A helical minibinder against a Neisseriales thioesterase domain-containing protein

The starting design is a 90-residue minibinder that rests mainly on its third and fourth helices against a thioesterase domain-containing protein from Neisseriales. All structures here come from a model, and all effects on binding are predicted from those structures rather than measured.

The target sequence, which may be one domain of the protein: MIPTPANPRILETMSQLFVSFPHCATLGFEYVGTDGRKPTLKLQWREDLVGNPATGILHGGVITSLVDTCSAIAVTAHLPELETIATLDLRIDYLKSATPGKAIHCTAECYRLASQIAFTRAVCYHDNPADPIAHGVATFMRESSRTPMLQEDGR

The starting design: DKHLENVWRALKKARKQKDEKDVRKAAKALVKELDKAEKQLKKKDLKSFKLVKNTKSLLKGILKEGSINISEVKHLVGMLMIIIKRVMAQ

Predicted complex (target, then binder):
Amino acid sequence: MIPTPANPRILETMSQLFVSFPHCATLGFEYVGTDGRKPTLKLQWREDLVGNPATGILHGGVITSLVDTCSAIAVTAHLPELETIATLDLRIDYLKSATPGKAIHCTAECYRLASQIAFTRAVCYHDNPADPIAHGVATFMRESSRTPMLQEDGR
Amino acid sequence: DKHLENVWRALKKARKQKDEKDVRKAAKALVKELDKAEKQLKKKDLKSFKLVKNTKSLLKGILKEGSINISEVKHLVGMLMIIIKRVMAQ
Repeated sequence: MIPTPANPRILETMSQLFVSFPHCATLGFEYVGTDGRKPTLKLQWREDLVGNPATGILHGGVITSLVDTCSAIAVTAHLPELETIATLDLRIDYLKSATPGKAIHCTAECYRLASQIAFTRAVCYHDNPADPIAHGVATFMRESSRTPMLQEDGR
Repeated sequence: DKHLENVWRALKKARKQKDEKDVRKAAKALVKELDKAEKQLKKKDLKSFKLVKNTKSLLKGILKEGSINISEVKHLVGMLMIIIKRVMAQ
């Protein structure tokens, strides 16, 4: 089933919350915008994120984290209220190396939302999503009980 | 931390409400508690304060509407709960 379009105001605010989490803030993810359904995040190139100093190519885990975060935002924006989700599976097909010095964008879409599982696809690119660096697909487990991470008083 | 505890209680109450009238009432009370806590929140964690301020602004805008979208209010409450819980844990 194709998910209901996300509210753009909620999607923006939610994206700002997600990129504020410590690991995202350390990596420097930024919210770029949305078409109402698909959030786009950006990662600026930085020397301290380089995995291969000789080439300037970023550590592979950085792009994985970008895809995971953007995909999680896409899922959460279609939920009736905020709930905990967990990545079940994430596969990334790298099509070419990212160009050192250039920002990387990730645009993600939740294309199926079932009662227990959400399905996403994402594209990473520098300037044009039709010229991708990578494609990602993921599945997320939804909580059967709403929002357990927001447990009252101590859990 | 008395102001933050009052905000937390208002957040929990707003999350539990089910119908539009009760959600609106609890959300308005939440906005009042957020206003009271602004100085303490800003002093304790400026980044969290900015997120809360933006989220509060959206919530206030929704509450001015004649009929509210409960899902939108519940999303904003959930976001605030995450932020406030982390600030209180500092």

On the binder's helix 4, L76, M79, I82 and I83 cover a hydrophobic patch formed by target I10, M14 and L17 on a helix and L82 on a loop. Binder S71 and H75 hydrogen-bond to that loop's backbone, and binder E72 to target N7. From helix 3, L51, T55 and L58 meet target Q16, T13 and R9, while binder R15 and M81 reach target L150. Each variant is made from, and compared with, the best design so far, called the working design.

The first variant, S71W, is predicted to bind more weakly. The serine on helix 4 hydrogen-bonds to the backbone of target P80. Tryptophan instead lies against target P5, A77 and P80 and bonds to the backbone of L79, while binder E72 and H75 lose their hydrogen bonds to target N7 and E81. The large ring may disturb its neighbours more than its own contacts repay, and the serine stays.

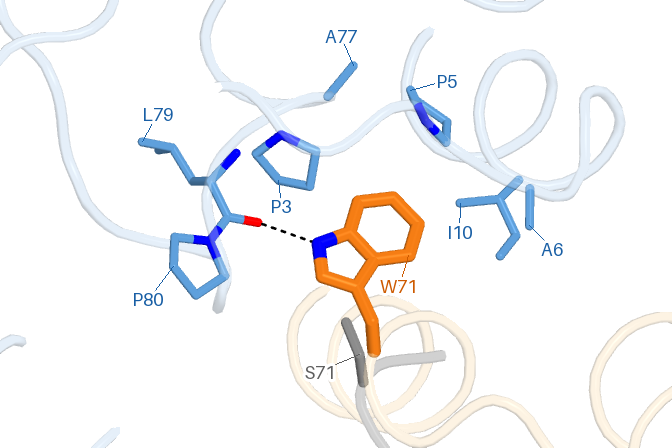
S71W near target P5, A77, L79 and P80, with the old side chain gray, the new one orange and target residues blue. Each close-up shows one of several predicted models, with close polar atoms joined by dashes; only those that persist from model to model count as bonds in the text.

With M81I, predicted binding is stronger. The methionine on helix 4 touches target L150, whereas isoleucine has no lasting partner, and binder R15 also leaves target T147. These lost contacts do not explain the gain. The variant becomes the working design.

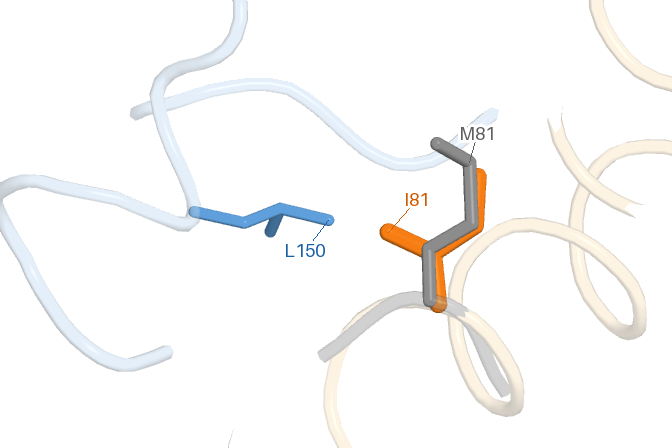
M81I beside target L150.

Next comes K12L+L58I+H75M, which is predicted to bind more tightly. Binder position 12, on helix 1, has no steady contact with either side chain, and I58 meets target R9 and I10 just as leucine does. At binder position 75, methionine gives up target I10 and the hydrogen bond to the L79 backbone, keeps M14, T76, L79 and E81, and adds L82. A flexible, nonpolar side chain plausibly suits this largely hydrophobic nook, though this variant cannot divide the credit. All three changes are carried forward.

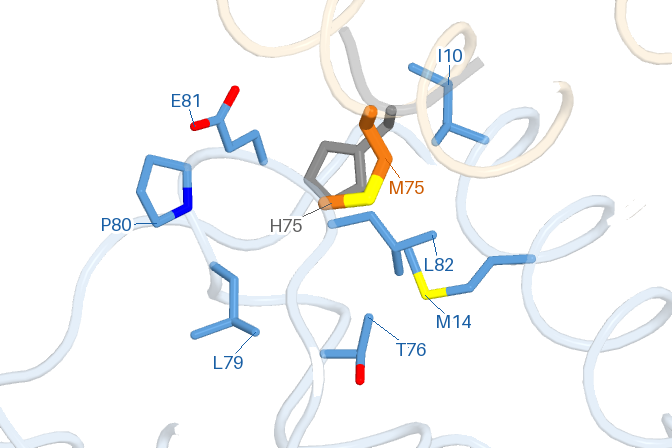
H75M among target I10, M14, T76, L79, E81 and L82.

M75V leaves predicted binding about the same. The short valine retains only target E81 from methionine's partners, while binder M79 picks up target L82 and binder E72 settles against target N7. Those neighbours may compensate, or filling the nook may not be essential. The working design keeps methionine.

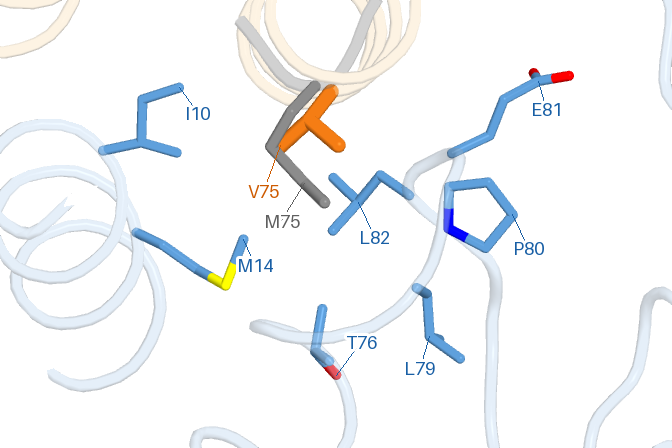
M75V with target M14, T76, L79, E81 and L82.

By the model, M79V+I82V+R86Y is far less likely to bind. All three changes lie on helix 4. Binder V79 still reaches target T13, M14 and L17, but V82 holds only target L17 and lets go of L82. Tyrosine finds nothing to replace the hydrogen bond from binder R86 to target S20. Smaller side chains may cover the hydrophobic patch poorly, and valine is a poor helix former, but no single change can be blamed. None is kept.

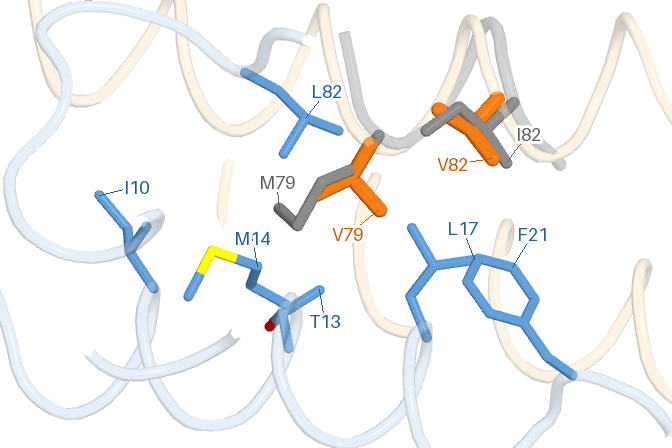
M79V+I82V facing target T13, M14, L17 and L82.

For L51Q+E72D+M79L, predicted binding is essentially unchanged. Binder Q51 trades packing against target Q16 and L17 for a hydrogen bond to S20, which binder R86 releases. The shorter acid at binder position 72 preserves contact with target N7 and I10. Leucine at binder position 79 keeps methionine's partners and adds target L82, and binder N54 gains a hydrogen bond to target T13. Gains and losses may cancel, and the working design stands.

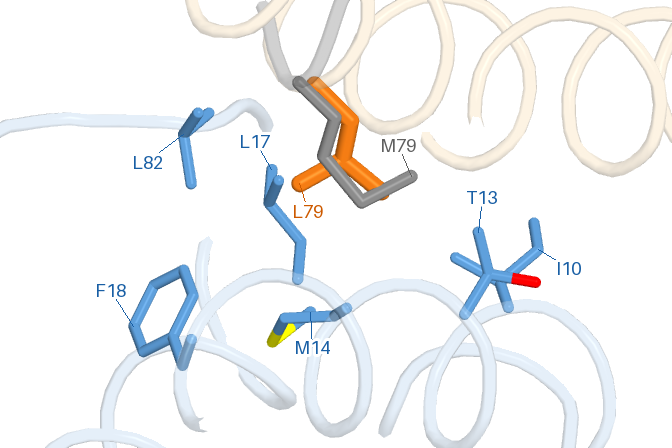
M79L against target T13, M14, L17 and L82.

R15H+T55Y+R86L makes predicted binding much weaker. In the working design, R15 on helix 1 has no steady partner, T55 only grazes target T13, and R86 bonds to target S20. The model cannot place the variant with confidence, so there are no new contacts to interpret. Crowding by the tyrosine or loss of the arginine's bond could contribute, but both are guesses. The variant is set aside.

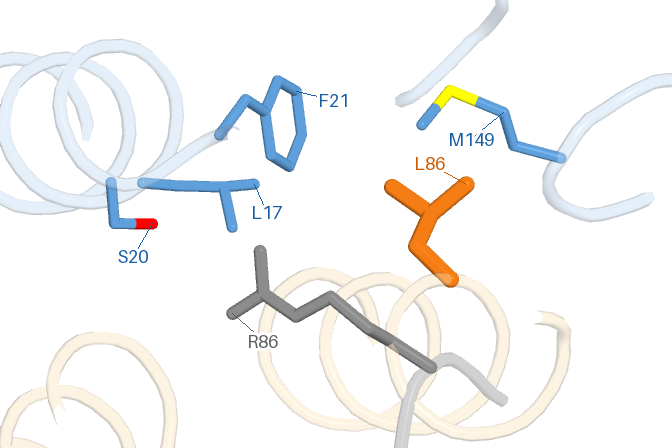
R86L with target L17, S20, F21 and M149.

The single change I83Y is predicted to bind far more weakly. Isoleucine on helix 4 sits against target L17; tyrosine touches both L17 and S20, and the binder shifts. Binder E65 and E72 gain salt bridges to target R9, but binder S71, M75 and I82 lose their packing against target P80, L79 and L82, respectively. The larger ring appears to lever helix 4 away from the target loop, and is not adopted.

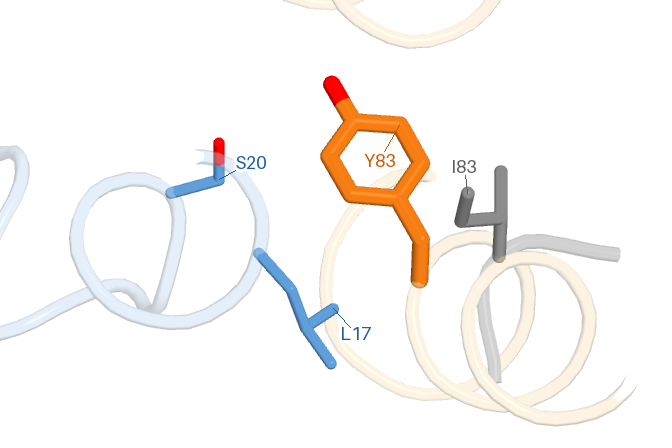
I83Y next to target L17 and S20.

At the same position, I83E also gives much weaker predicted binding. The binder takes a different pose, with glutamate against target F21 and P22 instead of L17. Burying a charge against leucine would be costly, which may explain the move. Together with the tyrosine result, this suggests that the site prefers a compact hydrophobic side chain. Isoleucine remains.

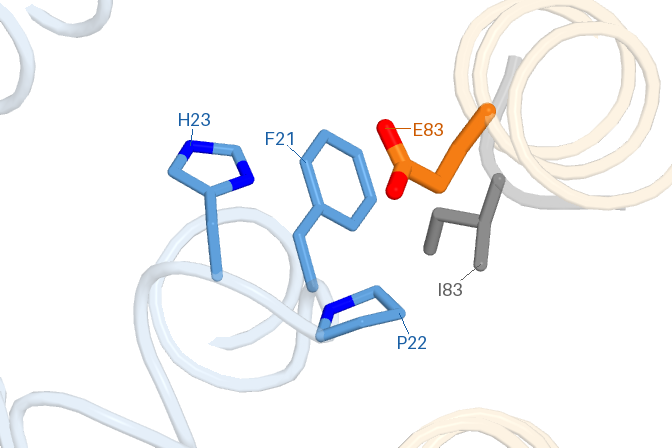
I83E near target F21, P22 and H23, with the old binder laid onto the new pose.

G78R is much less likely to bind, by the model. The glycine on helix 4 only brushes target L82. Arginine forms salt bridges with target E81 and E152 and bonds to the backbone of L82, but binder S71 loses both its packing and its hydrogen bond at target P80. The glycine may leave room for the helix to sit close to the loop, so even attractive new contacts could cost more than they give. It stays in the working design.

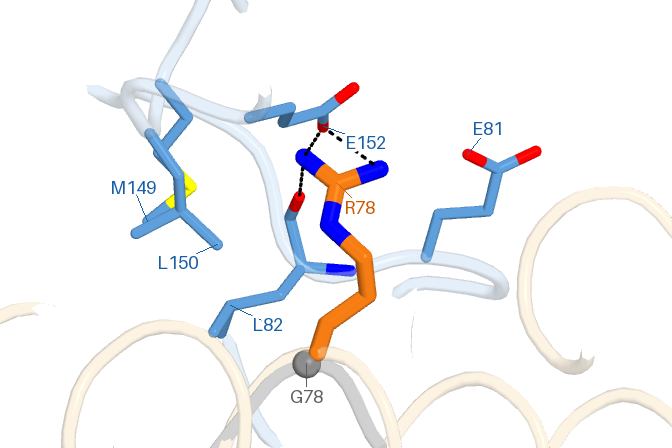
G78R among target E81, L82 and E152.

Predicted binding is stronger with G61D. This glycine, on helix 3, has no steady target contact, whereas aspartate forms a salt bridge with target R9. No other contacts change, so the likely benefit is a complementary charge added at the edge of the interface without disturbing the packing. G61D joins the working design.

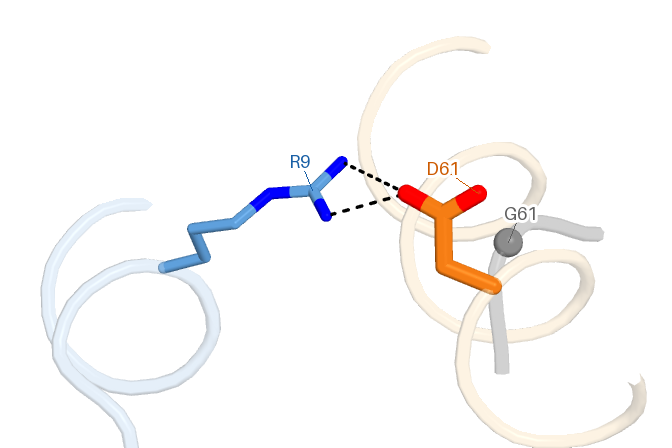
G61D beside target R9.

I82W makes little difference to predicted binding. Tryptophan keeps isoleucine's contacts with target L17 and L82 and extends to F18 and F21. This part of helix 4 seems to have room for an aromatic ring, although the wider contact brings no clear advantage. The isoleucine is retained.

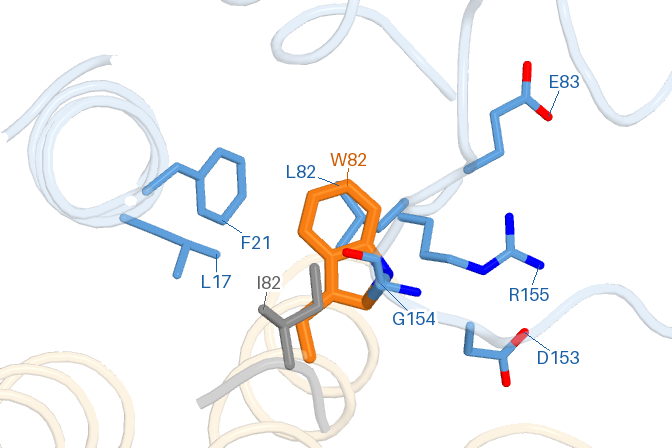
I82W with target L17, F21 and L82.

M75H, which restores the starting residue, is predicted to bind far more weakly. Histidine regains the hydrogen bond to the backbone of target L79 but loses methionine's packing against M14, L79 and L82. Binder L51 and I58 also lose target L17 and I10, respectively. Since valine is tolerated here with little contact, the trouble may be a polar ring in a hydrophobic nook more than lost packing alone. This supports a role for H75M in the earlier combined gain, and methionine stays.

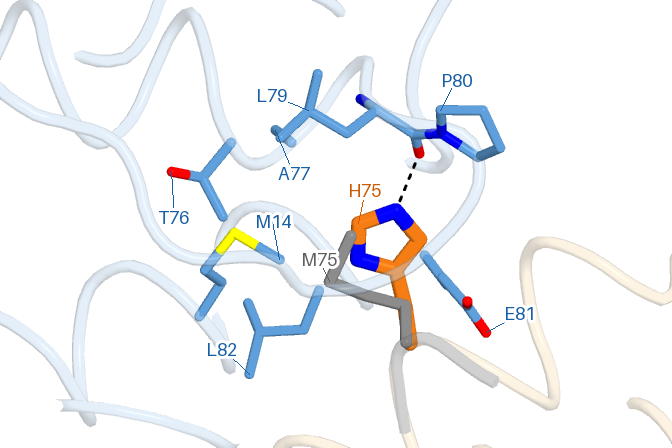
M75H among target M14, T76, L79, E81 and L82.

With L51Y+S71M+I81D, predicted binding is much weaker. Binder Y51 keeps target L17 but loses Q16, and binder M71 touches target P80 without serine's hydrogen bond. Binder position 81 has no steady partner before or after, while binder I58 slides from target I10 to T13. The missing hydrogen bond is a plausible cause, as is aspartate's poor fit within a helix, but their effects cannot be separated. These changes are dropped.

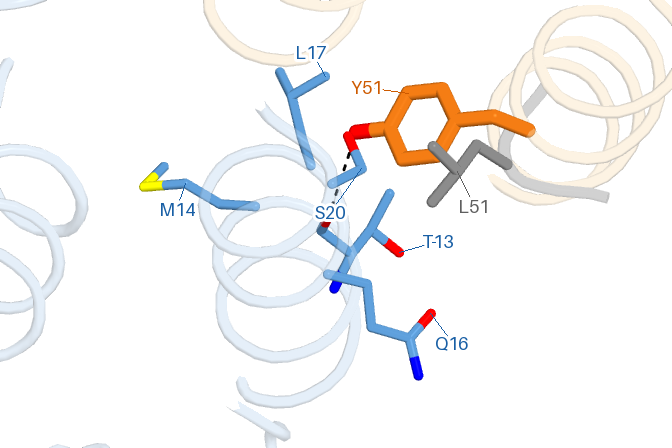
L51Y facing target T13, Q16, L17 and S20.

K53R is predicted to bind about as tightly as the working design. Neither lysine nor arginine at this helix 3 position makes a lasting contact with the target, and the positive charge is conserved, which fits the lack of effect. The lysine is kept.

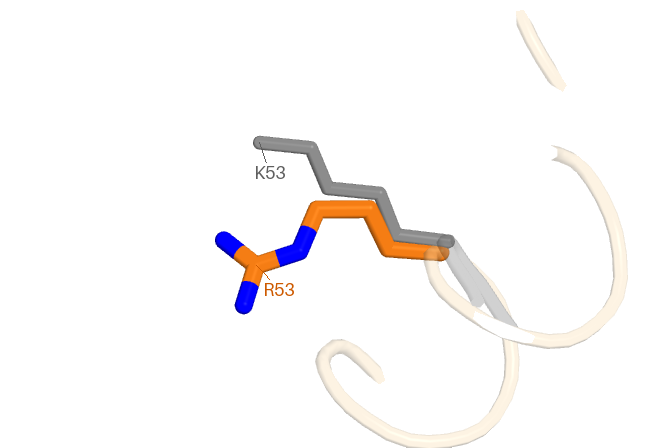
K53R, with no target residue close enough to be drawn.

The best design overall carries K12L+L58I+G61D+H75M+M81I. It is predicted to bind far more tightly than the start, and the model is confident of its interface.

Its sequence: DKHLENVWRALLKARKQKDEKDVRKAAKALVKELDKAEKQLKKKDLKSFKLVKNTKSILKDILKEGSINISEVKMLVGMLIIIIKRVMAQ

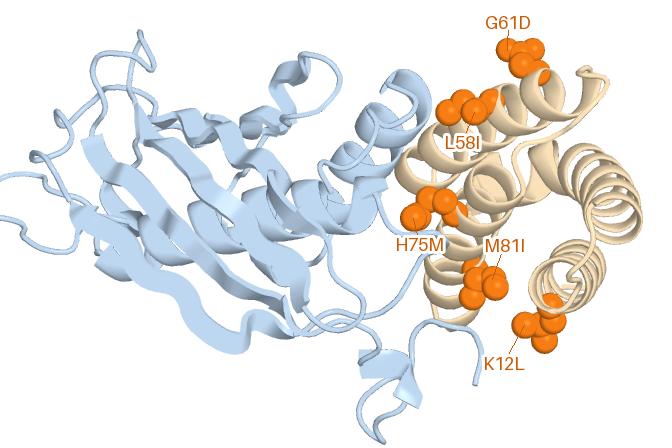
The final complex, with the target pale blue, the binder pale orange and the side chains that differ from the start as orange spheres.

Against this target, the predictions favor a binder whose helix 4 lays nonpolar side chains at positions 75, 76, 79, 82 and 83 over target I10, M14, L17 and L82, flanked by binder L51 and I58. Binder position 75 does well with methionine or valine, 79 appears to accept methionine or leucine, and 82 takes isoleucine or tryptophan, while 83 does best with isoleucine among the residues tried. Around that core, they favor an aspartate at binder position 61 opposite target R9 and a small hydrogen-bonding serine at 71 beside target P80. Binder E72, K74 and R86 complete the rim at target N7, E81 and S20, though their separate contributions are untested. The predictions argue against histidine at binder position 75, bulk at 71 or 78, and a large ring or negative charge at 83. Added contacts seem to help only when helix 4 stays seated against both the target helix and its neighbouring loop.